Target, subunit IIB of a lactose/cellobiose PTS transporter from Lactobacillales: MIEAEAKTATEEAVVVAEAQLDAKTEKKVIESLAKGKENINVLVLCAGAGTSAMLANALKEGAEKYDAPITADAGAYGSHYEIMSDYDVIVLAPQVNSYYDDIKKDTDNLGIKLLATKGAEYIALTRDPEKAIEYILSEV

Starting antibody Fv: VH: QVQLVQSGAEVKKPGASVKVSCKAFGYNFTKRGIHWVRQAPGQGLEWVGWIHTKKGITRYAQKFQGRVTMTRDTSISTAYMELSRLRSDDTAVYYCARPGDGEGGELASWGQGTMVTVSS VL: DIQMTQSPSSVSASVGDRVTIACQASQYILTHVNWYQQRPGKAPQLLIYAASNLHSGVPSRFSGSGSGTDFTLTINSLQPEDFATYYCQQFIKPPYTFGGGTKLEIK

This is the structural model for those sequences.
Amino acid sequence: MIEAEAKTATEEAVVVAEAQLDAKTEKKVIESLAKGKENINVLVLCAGAGTSAMLANALKEGAEKYDAPITADAGAYGSHYEIMSDYDVIVLAPQVNSYYDDIKKDTDNLGIKLLATKGAEYIALTRDPEKAIEYILSEV
Amino acid sequence: QVQLVQSGAEVKKPGASVKVSCKAFGYNFTKRGIHWVRQAPGQGLEWVGWIHTKKGITRYAQKFQGRVTMTRDTSISTAYMELSRLRSDDTAVYYCARPGDGEGGELASWGQGTMVTVSS
Amino acid sequence: DIQMTQSPSSVSASVGDRVTIACQASQYILTHVNWYQQRPGKAPQLLIYAASNLHSGVPSRFSGSGSGTDFTLTINSLQPEDFATYYCQQFIKPPYTFGGGTKLEIK
Repeated sequence: MIEAEAKTATEEAVVVAEAQLDAKTEKKVIESLAKGKENINVLVLCAGAGTSAMLANALKEGAEKYDAPITADAGAYGSHYEIMSDYDVIVLAPQVNSYYDDIKKDTDNLGIKLLATKGAEYIALTRDPEKAIEYILSEV
Repeated sequence: QVQLVQSGAEVKKPGASVKVSCKAFGYNFTKRGIHWVRQAPGQGLEWVGWIHTKKGITRYAQKFQGRVTMTRDTSISTAYMELSRLRSDDTAVYYCARPGDGEGGELASWGQGTMVTVSS
Repeated sequence: DIQMTQSPSSVSASVGDRVTIACQASQYILTHVNWYQQRPGKAPQLLIYAASNLHSGVPSRFSGSGSGTDFTLTINSLQPEDFATYYCQQFIKPPYTFGGGTKLEIK
């Protein structure tokens, strides 16, 4: 009983310590990438407005958690022409990657950074706020 | 309540220009772009172009490129469409329209239309 | 430019009938189609956006469906006020082209 309880408590303490070290390391990486950068306004374009907001939400969560200079919105591809001039970065979700060449003309003319991701990469970013932040910061 | 009010009907000769106005009411004019759509008598709808009301950025259908100019005056919440070197096949009702509050693609509010007649 | 082909160009129907209007895009446009109703002498009015979403205030007898290149507008139990011209429009990229229209006439 006592040995089992002590072993369990030690394992929990190790897990907590590892999680704290990982978060501290991730914050340092983000701080380094963000050094000297102004706020970056990001638009994530997907096939539908309410169905693929996950990356934009991951960016919002990551920006708050790591105090990163990123704001983010989601939108449906096609409706972006009215709002795209308000953004520094546009990320295409995989289901609209076929429109990359069409939108690139407009993003080049407006000085907007255009990013497109593969399906697996996109899904991973939507689940990992700190990696989503790092992705944006490393590409600007 | 969103309302778009257009200028009155115009009669022009070939080679002239026309400038149609669209005054917006009931919302912050710079929050949405203005689209222009025309309809020749007895014909379908044809998209002419769009203007970003805050920044003045424009996009025109290729067939109008070089003849159409879209502008706006944000101080009076008014968009304008000017079409030059008019021909008889430019005879149409010209509509301004605004996207809905969502995605910006669906034209939820329309002006009453401005008839432009081009005849010799 | 993306071509939007509507069919039929006209249809005659009676009050209470069910009518289906088709719209085909010349290339894949996801669900990026809007539908408009236009009564004679009036501006168009939005009915359906993004293939299947009913615009606020539009009666539930109107519905839309489709994705990719093939889209439909269905009107169940026609009413006298439904006799008008109907247009589809793609909004995936400019120019945001319209179909040629379908005139719905009383039989």

Binder residues are marked HC (heavy chain) or LC (light chain) and numbered sequentially along each chain; unmarked residues belong to the target. All complexes were modelled, and every binding outcome is a prediction drawn from those models rather than a measurement.

The site centred on the target loop from Tyr77 to Glu82. In the starting model, HC His35 and HC Trp50 hydrogen-bonded to Glu82, while HC Trp50, HC Arg59 and LC Pro94 surrounded Tyr81. LC Ile92 lay against Tyr77 and Tyr99, and salt bridges reached Asp86, Asp102 and Asp106. Each mutant was built on and compared with the best design so far, called the template.

## Mutant 1: HC 34 and LC 96

Phenylalanine in place of HC Ile34, with threonine in place of LC Tyr96, was predicted to be neutral. Neither residue at HC 34 touched the target consistently. The short threonine lost the tyrosine's hydrogen bond to the Gly78 backbone, suggesting that this bond contributed little. Neither edit was kept.

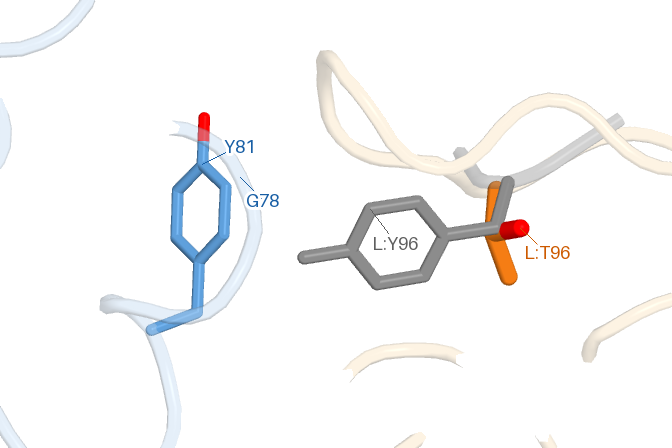
Threonine (orange) in place of LC Tyr96 (gray), with target residues Gly78 and Tyr81 (blue). Each close-up shows one of several predicted models, with close polar atoms joined by dashes; the discussion ignores those that don't recur across predictions.

## Mutant 2: HC 103

Histidine in place of HC Glu103 left predicted affinity about the same. The glutamate, in CDR-H3, had bonded to Ser79 only through its backbone, and histidine made no lasting contact. Apparently neither polar side chain offered much here, and the template stood.

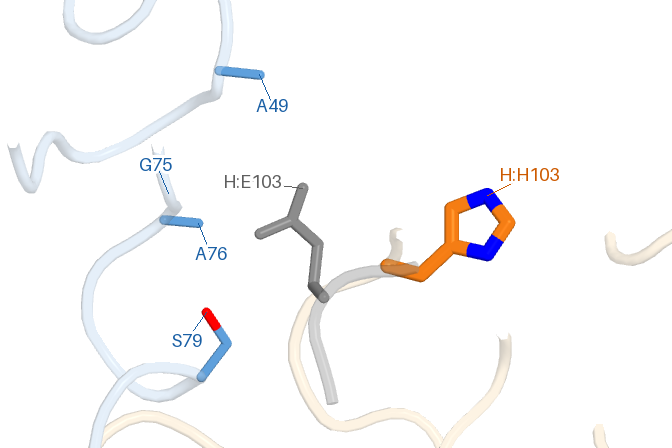
Histidine in place of HC Glu103, with Ala49, Gly75, Ala76 and Ser79.

## Mutant 3: HC 50

Tyrosine in place of HC Trp50 was predicted to be neutral and was not retained. Like tryptophan, it rested against Tyr81 and Glu82, and it hydrogen-bonded to both backbones, so either aromatic ring seemed adequate. Elsewhere, LC Leu30 shifted from Ala47 to Tyr99, and LC Lys93 lost its salt bridge with Asp102.

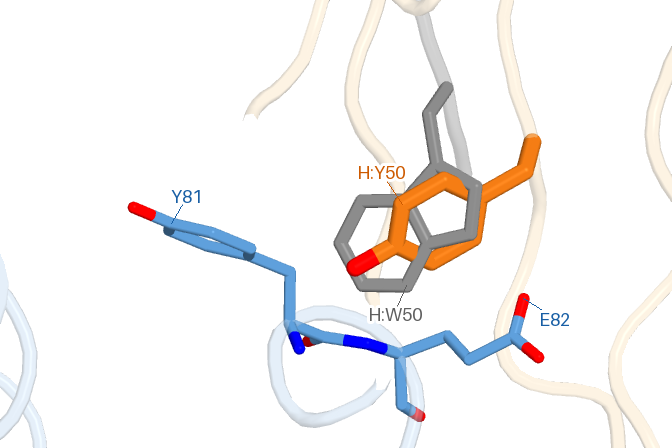
Tyrosine in place of HC Trp50, with Tyr81 and Glu82.

## Mutant 4: HC 55 and HC 103

With asparagine in place of HC Lys55 and tryptophan in place of HC Glu103, predicted affinity rose sharply. Asparagine still hydrogen-bonded to Ser85, but gave up the lysine's packing there and its salt bridge with Asp86. Tryptophan preserved the backbone bond to Ser79 and added packing against Ala47, Gly48 and Ala76. Covering these small residues with a broad nonpolar ring plausibly helped, although neither edit was tested alone. Both entered the template.

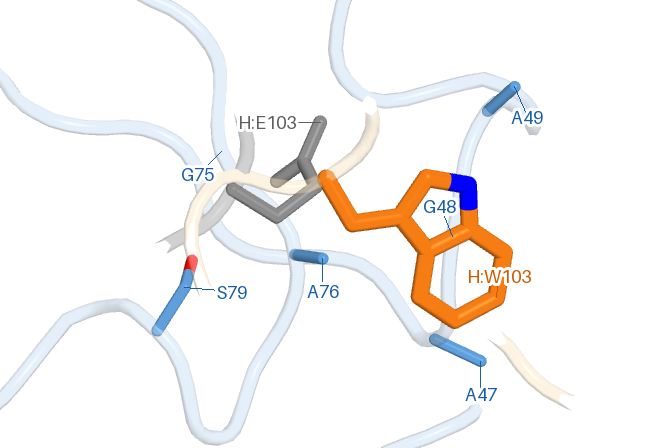
Tryptophan in place of HC Glu103, with Ala47, Gly48, Ala76 and Ser79.

## Mutant 5: LC 32

Tryptophan in place of LC His32 was predicted to be strongly deleterious and was discarded. The histidine, in CDR-L1, had hydrogen-bonded to the Tyr77 backbone. The mutant could not be placed reliably on the target, so its contacts were unknown; the larger ring may not have fitted so near the target's main chain.

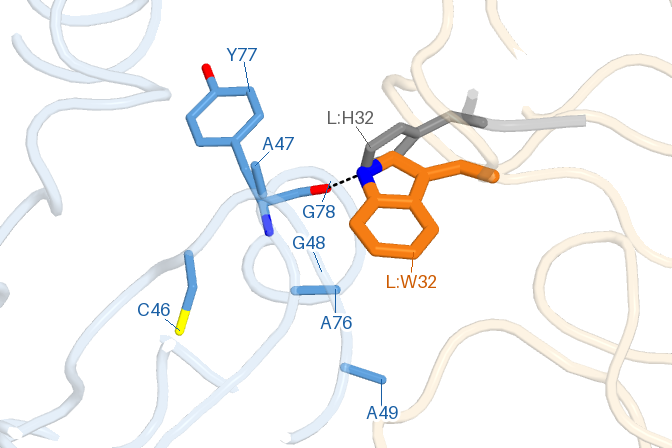
Tryptophan in place of LC His32, with Cys46, Ala47, Ala76 and Tyr77.

## Mutant 6: LC 94

Leucine in place of LC Pro94 was predicted to be beneficial and was carried forward. This CDR-L3 position still packed against Tyr81 and now also formed a backbone hydrogen bond to it, perhaps because leucine has the amide hydrogen that proline lacks. HC Gly33 and HC Pro99 gained contacts with Glu82. The predicted gain came despite lost contacts between HC His52 and Asp86, LC Lys93 and Tyr81, and LC Tyr96 and Gly78.

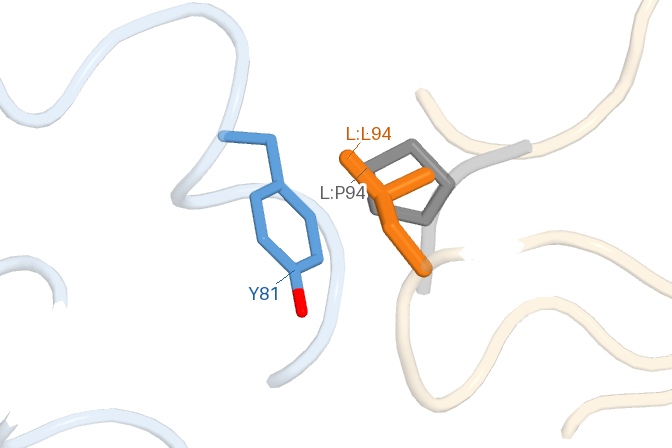
Leucine in place of LC Pro94, with Tyr81.

## Mutant 7: LC 92

With tyrosine in place of LC Ile92, predicted affinity fell steeply. Isoleucine had nestled against Tyr77 and Tyr99, whereas the mutant gave no trustworthy bound arrangement. Another aromatic ring was possibly too bulky beside those two. The template kept isoleucine.

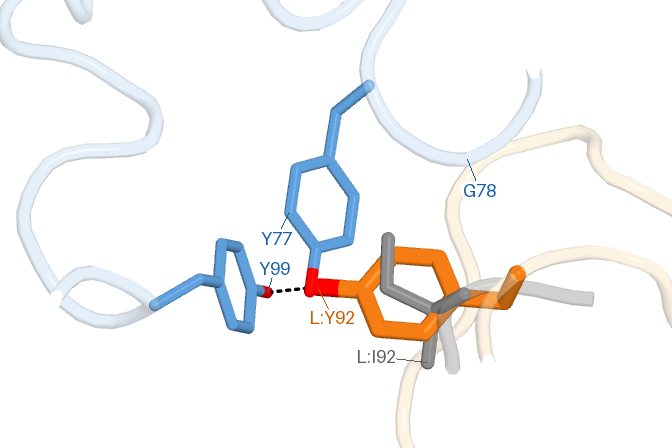
Tyrosine in place of LC Ile92, with Tyr77, Gly78 and Tyr99.

## Mutant 8: LC 92

Leucine in place of LC Ile92 was predicted to be deleterious and was dropped. Leucine reached the same two rings, Tyr77 and Tyr99, but the backbone of LC Tyr28 lost its hydrogen bond to Tyr99. Because the isomers differ in branching, the result suggested that shape mattered here as well as hydrophobicity.

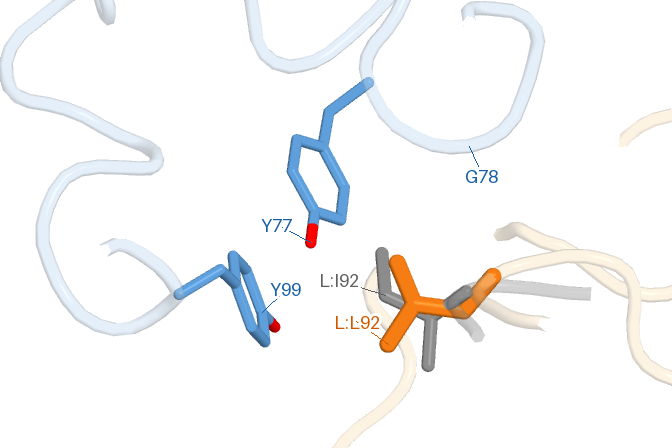
Leucine in place of LC Ile92, with Tyr77, Gly78 and Tyr99.

## Mutant 9: HC 103

When isoleucine stood in place of HC Trp103, predicted affinity fell. In this template tryptophan covered Gly48 and Ala76, while isoleucine made only a backbone hydrogen bond to Ser79. The compact, β-branched side chain probably could not reach that surface. Tryptophan was retained.

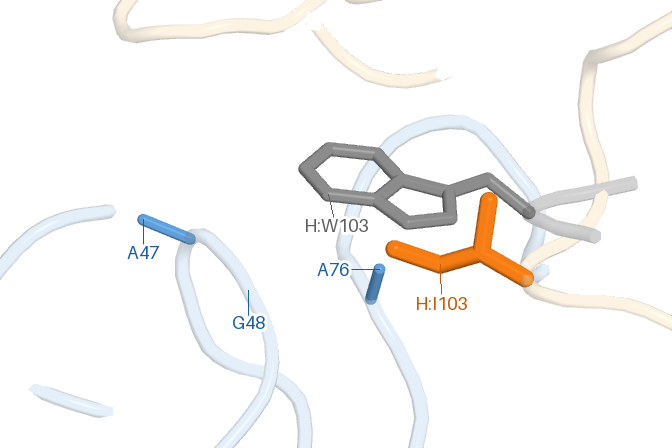
Isoleucine in place of HC Trp103, with Ala47, Gly48 and Ala76.

## Mutant 10: LC 32

Glutamine in place of LC His32 was predicted to be strongly beneficial, and this mutant became the template. Both residues hydrogen-bonded to the Tyr77 backbone, so the local contact did not explain the gain. Farther away, HC Arg32 formed a salt bridge with Glu82, and HC His52 bonded to and packed against Asp86. Hydrogen bonds from HC Trp50 to Glu82 and from LC Tyr28 to Tyr99 disappeared, as did the packing of HC Trp103 against Ala76. The slender, flexible amide may have held Tyr77 while letting the interface resettle.

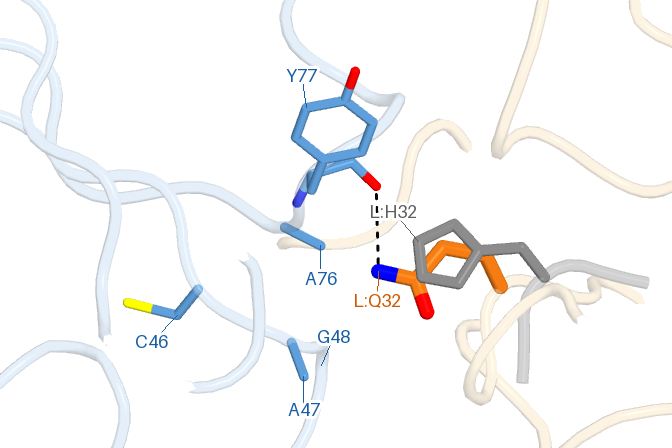
Glutamine in place of LC His32, with Cys46, Ala47, Ala76 and Tyr77.

## Mutant 11: LC 30 and LC 92

Isoleucine in place of LC Leu30 was combined with glycine in place of LC Ile92, and predicted affinity fell sharply. LC Ile30 kept contact with Tyr99 and added Val96. Glycine preserved a backbone hydrogen bond to Tyr81 but had no side chain to set against Tyr77 and Tyr99, and HC Trp103 lost a main-chain bond with Ala76. The missing packing at LC 92 seemed the likelier cause, though the edits were not separated. Both were discarded.

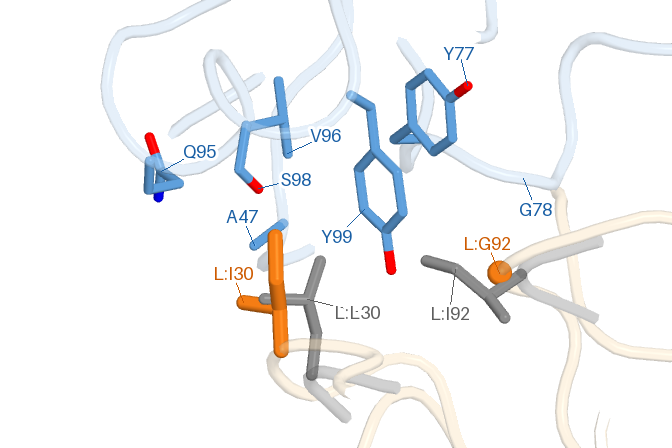
Glycine in place of LC Ile92 and isoleucine in place of LC Leu30, with Tyr77, Val96 and Tyr99.

## Mutant 12: LC 28

Phenylalanine in place of LC Tyr28 left predicted affinity essentially unchanged. Either ring only grazed Tyr99, so the hydroxyl appeared to have little role at the interface. The template was not altered.

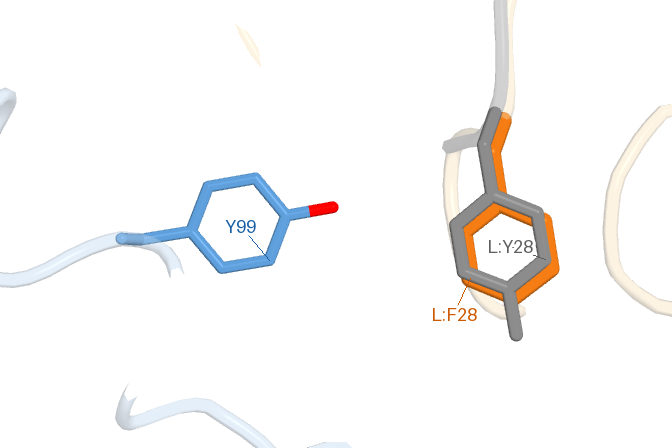
Phenylalanine in place of LC Tyr28, with Tyr99.

## Mutant 13: LC 96

Phenylalanine in place of LC Tyr96 was predicted to be neutral and was not adopted. In this template the tyrosine again bonded to the Gly78 backbone, and it also leaned on Tyr81. Phenylalanine kept only the packing. As with threonine in mutant 1, the hydrogen bond seemed dispensable.

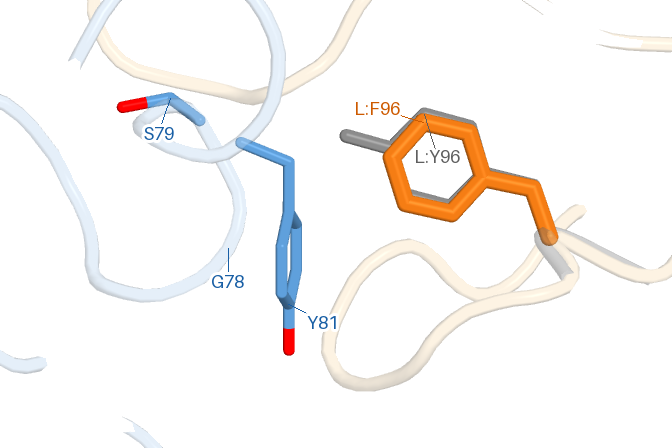
Phenylalanine in place of LC Tyr96, with Gly78, Ser79 and Tyr81.

## Mutant 14: LC 91 and LC 94

The pairing of tyrosine in place of LC Phe91 with aspartate in place of LC Leu94 was predicted to be deleterious. Tyrosine maintained the contact with Gly78 but lost that with Ala76. Aspartate still met Tyr81, setting a charge where a nonpolar group had been. Either added polar group could have been costly to bury, and their effects could not be told apart. Neither edit was kept.

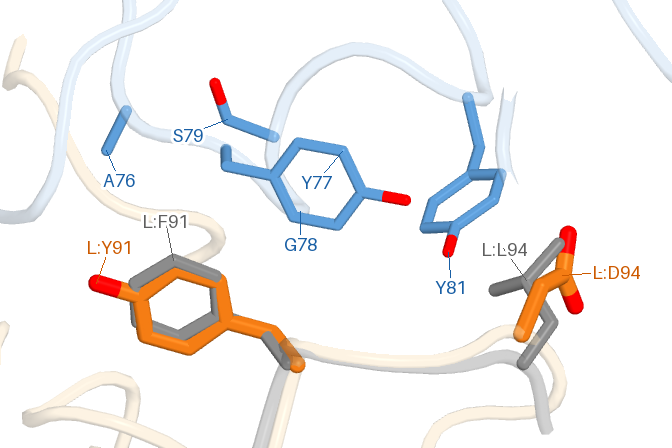
Tyrosine in place of LC Phe91 and aspartate in place of LC Leu94, with Ala76, Gly78 and Tyr81.

## Mutant 15: HC 103 and LC 30

With leucine in place of HC Trp103 and isoleucine in place of LC Leu30, predicted affinity held about level, and the template stood. Tryptophan by now lay across Ser52, Ala53, Ala74 and Gly75, with a main-chain bond to Ala76. HC Leu103 instead packed against Ala49 and Gly75 and bonded to Ser79 through its backbone, while LC Ile30 kept the Tyr99 contact. Unlike isoleucine in mutant 9, leucine at HC 103 still covered part of the patch, which may explain its tolerance, although the template differed and a second edit was present.

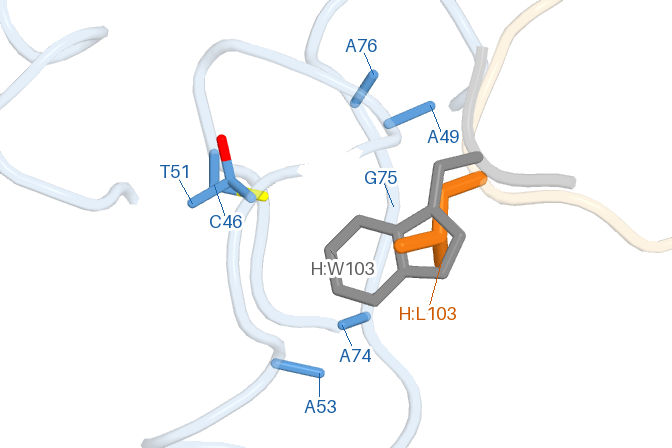
Leucine in place of HC Trp103, with Ala49, Ala53, Ala74, Gly75 and Ala76.

## Mutant 16: LC 30

Arginine in place of LC Leu30 was predicted to be strongly deleterious and was not retained. Arginine still lay against Tyr99, and LC Phe91 lost its contact with Ala76. These modest changes did not fully explain so large a fall; a long, charged side chain may have suited the nonpolar surroundings poorly.

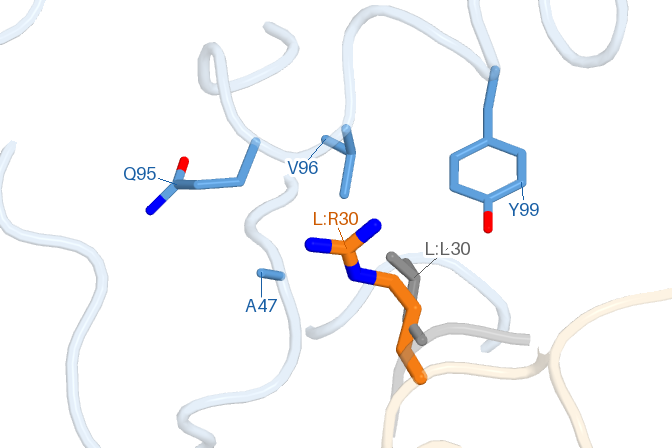
Arginine in place of LC Leu30, with Ala47, Gln95, Val96 and Tyr99.

## The resulting design

The best design was mutant 10, which carried HC Asn55, HC Trp103, LC Gln32 and LC Leu94. Its predicted affinity was far above that of the start, and its interface was modelled with confidence.

Final sequence: VH: QVQLVQSGAEVKKPGASVKVSCKAFGYNFTKRGIHWVRQAPGQGLEWVGWIHTKNGITRYAQKFQGRVTMTRDTSISTAYMELSRLRSDDTAVYYCARPGDGWGGELASWGQGTMVTVSS VL: DIQMTQSPSSVSASVGDRVTIACQASQYILTQVNWYQQRPGKAPQLLIYAASNLHSGVPSRFSGSGSGTDFTLTINSLQPEDFATYYCQQFIKLPYTFGGGTKLEIK

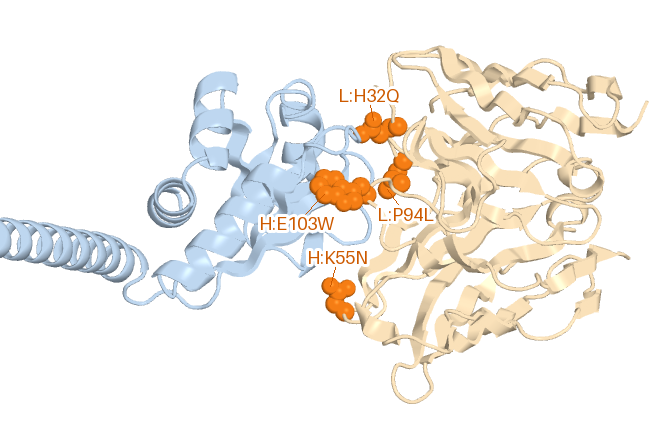
The whole final complex, with the target in pale blue, the binder in pale orange and side chains that differ from the start as orange spheres.

On the light chain, the predictions favored isoleucine at LC 92 against Tyr77 and Tyr99, glutamine at LC 32 bonded to the Tyr77 backbone, and leucine at LC 94, which offered Tyr81 both packing and a backbone hydrogen bond. On the heavy chain, they favored a nonpolar side chain at HC 103 able to reach the alanine- and glycine-rich patch, namely tryptophan or possibly leucine. HC Arg32, HC His52, HC Asn55 and HC Arg59 supplied polar partners for Glu82, Asp86, Ser85 and Asp106, respectively, though their individual contributions were not isolated. HC 50 and LC 28 accepted another aromatic residue, and LC 96 did not need its hydrogen bond.

The predictions disfavored tryptophan at LC 32, tyrosine or leucine at LC 92, isoleucine at HC 103 and arginine at LC 30. Paired edits argued, less directly, against removing the side chain at LC 92 and against making LC 91 and LC 94 more polar together.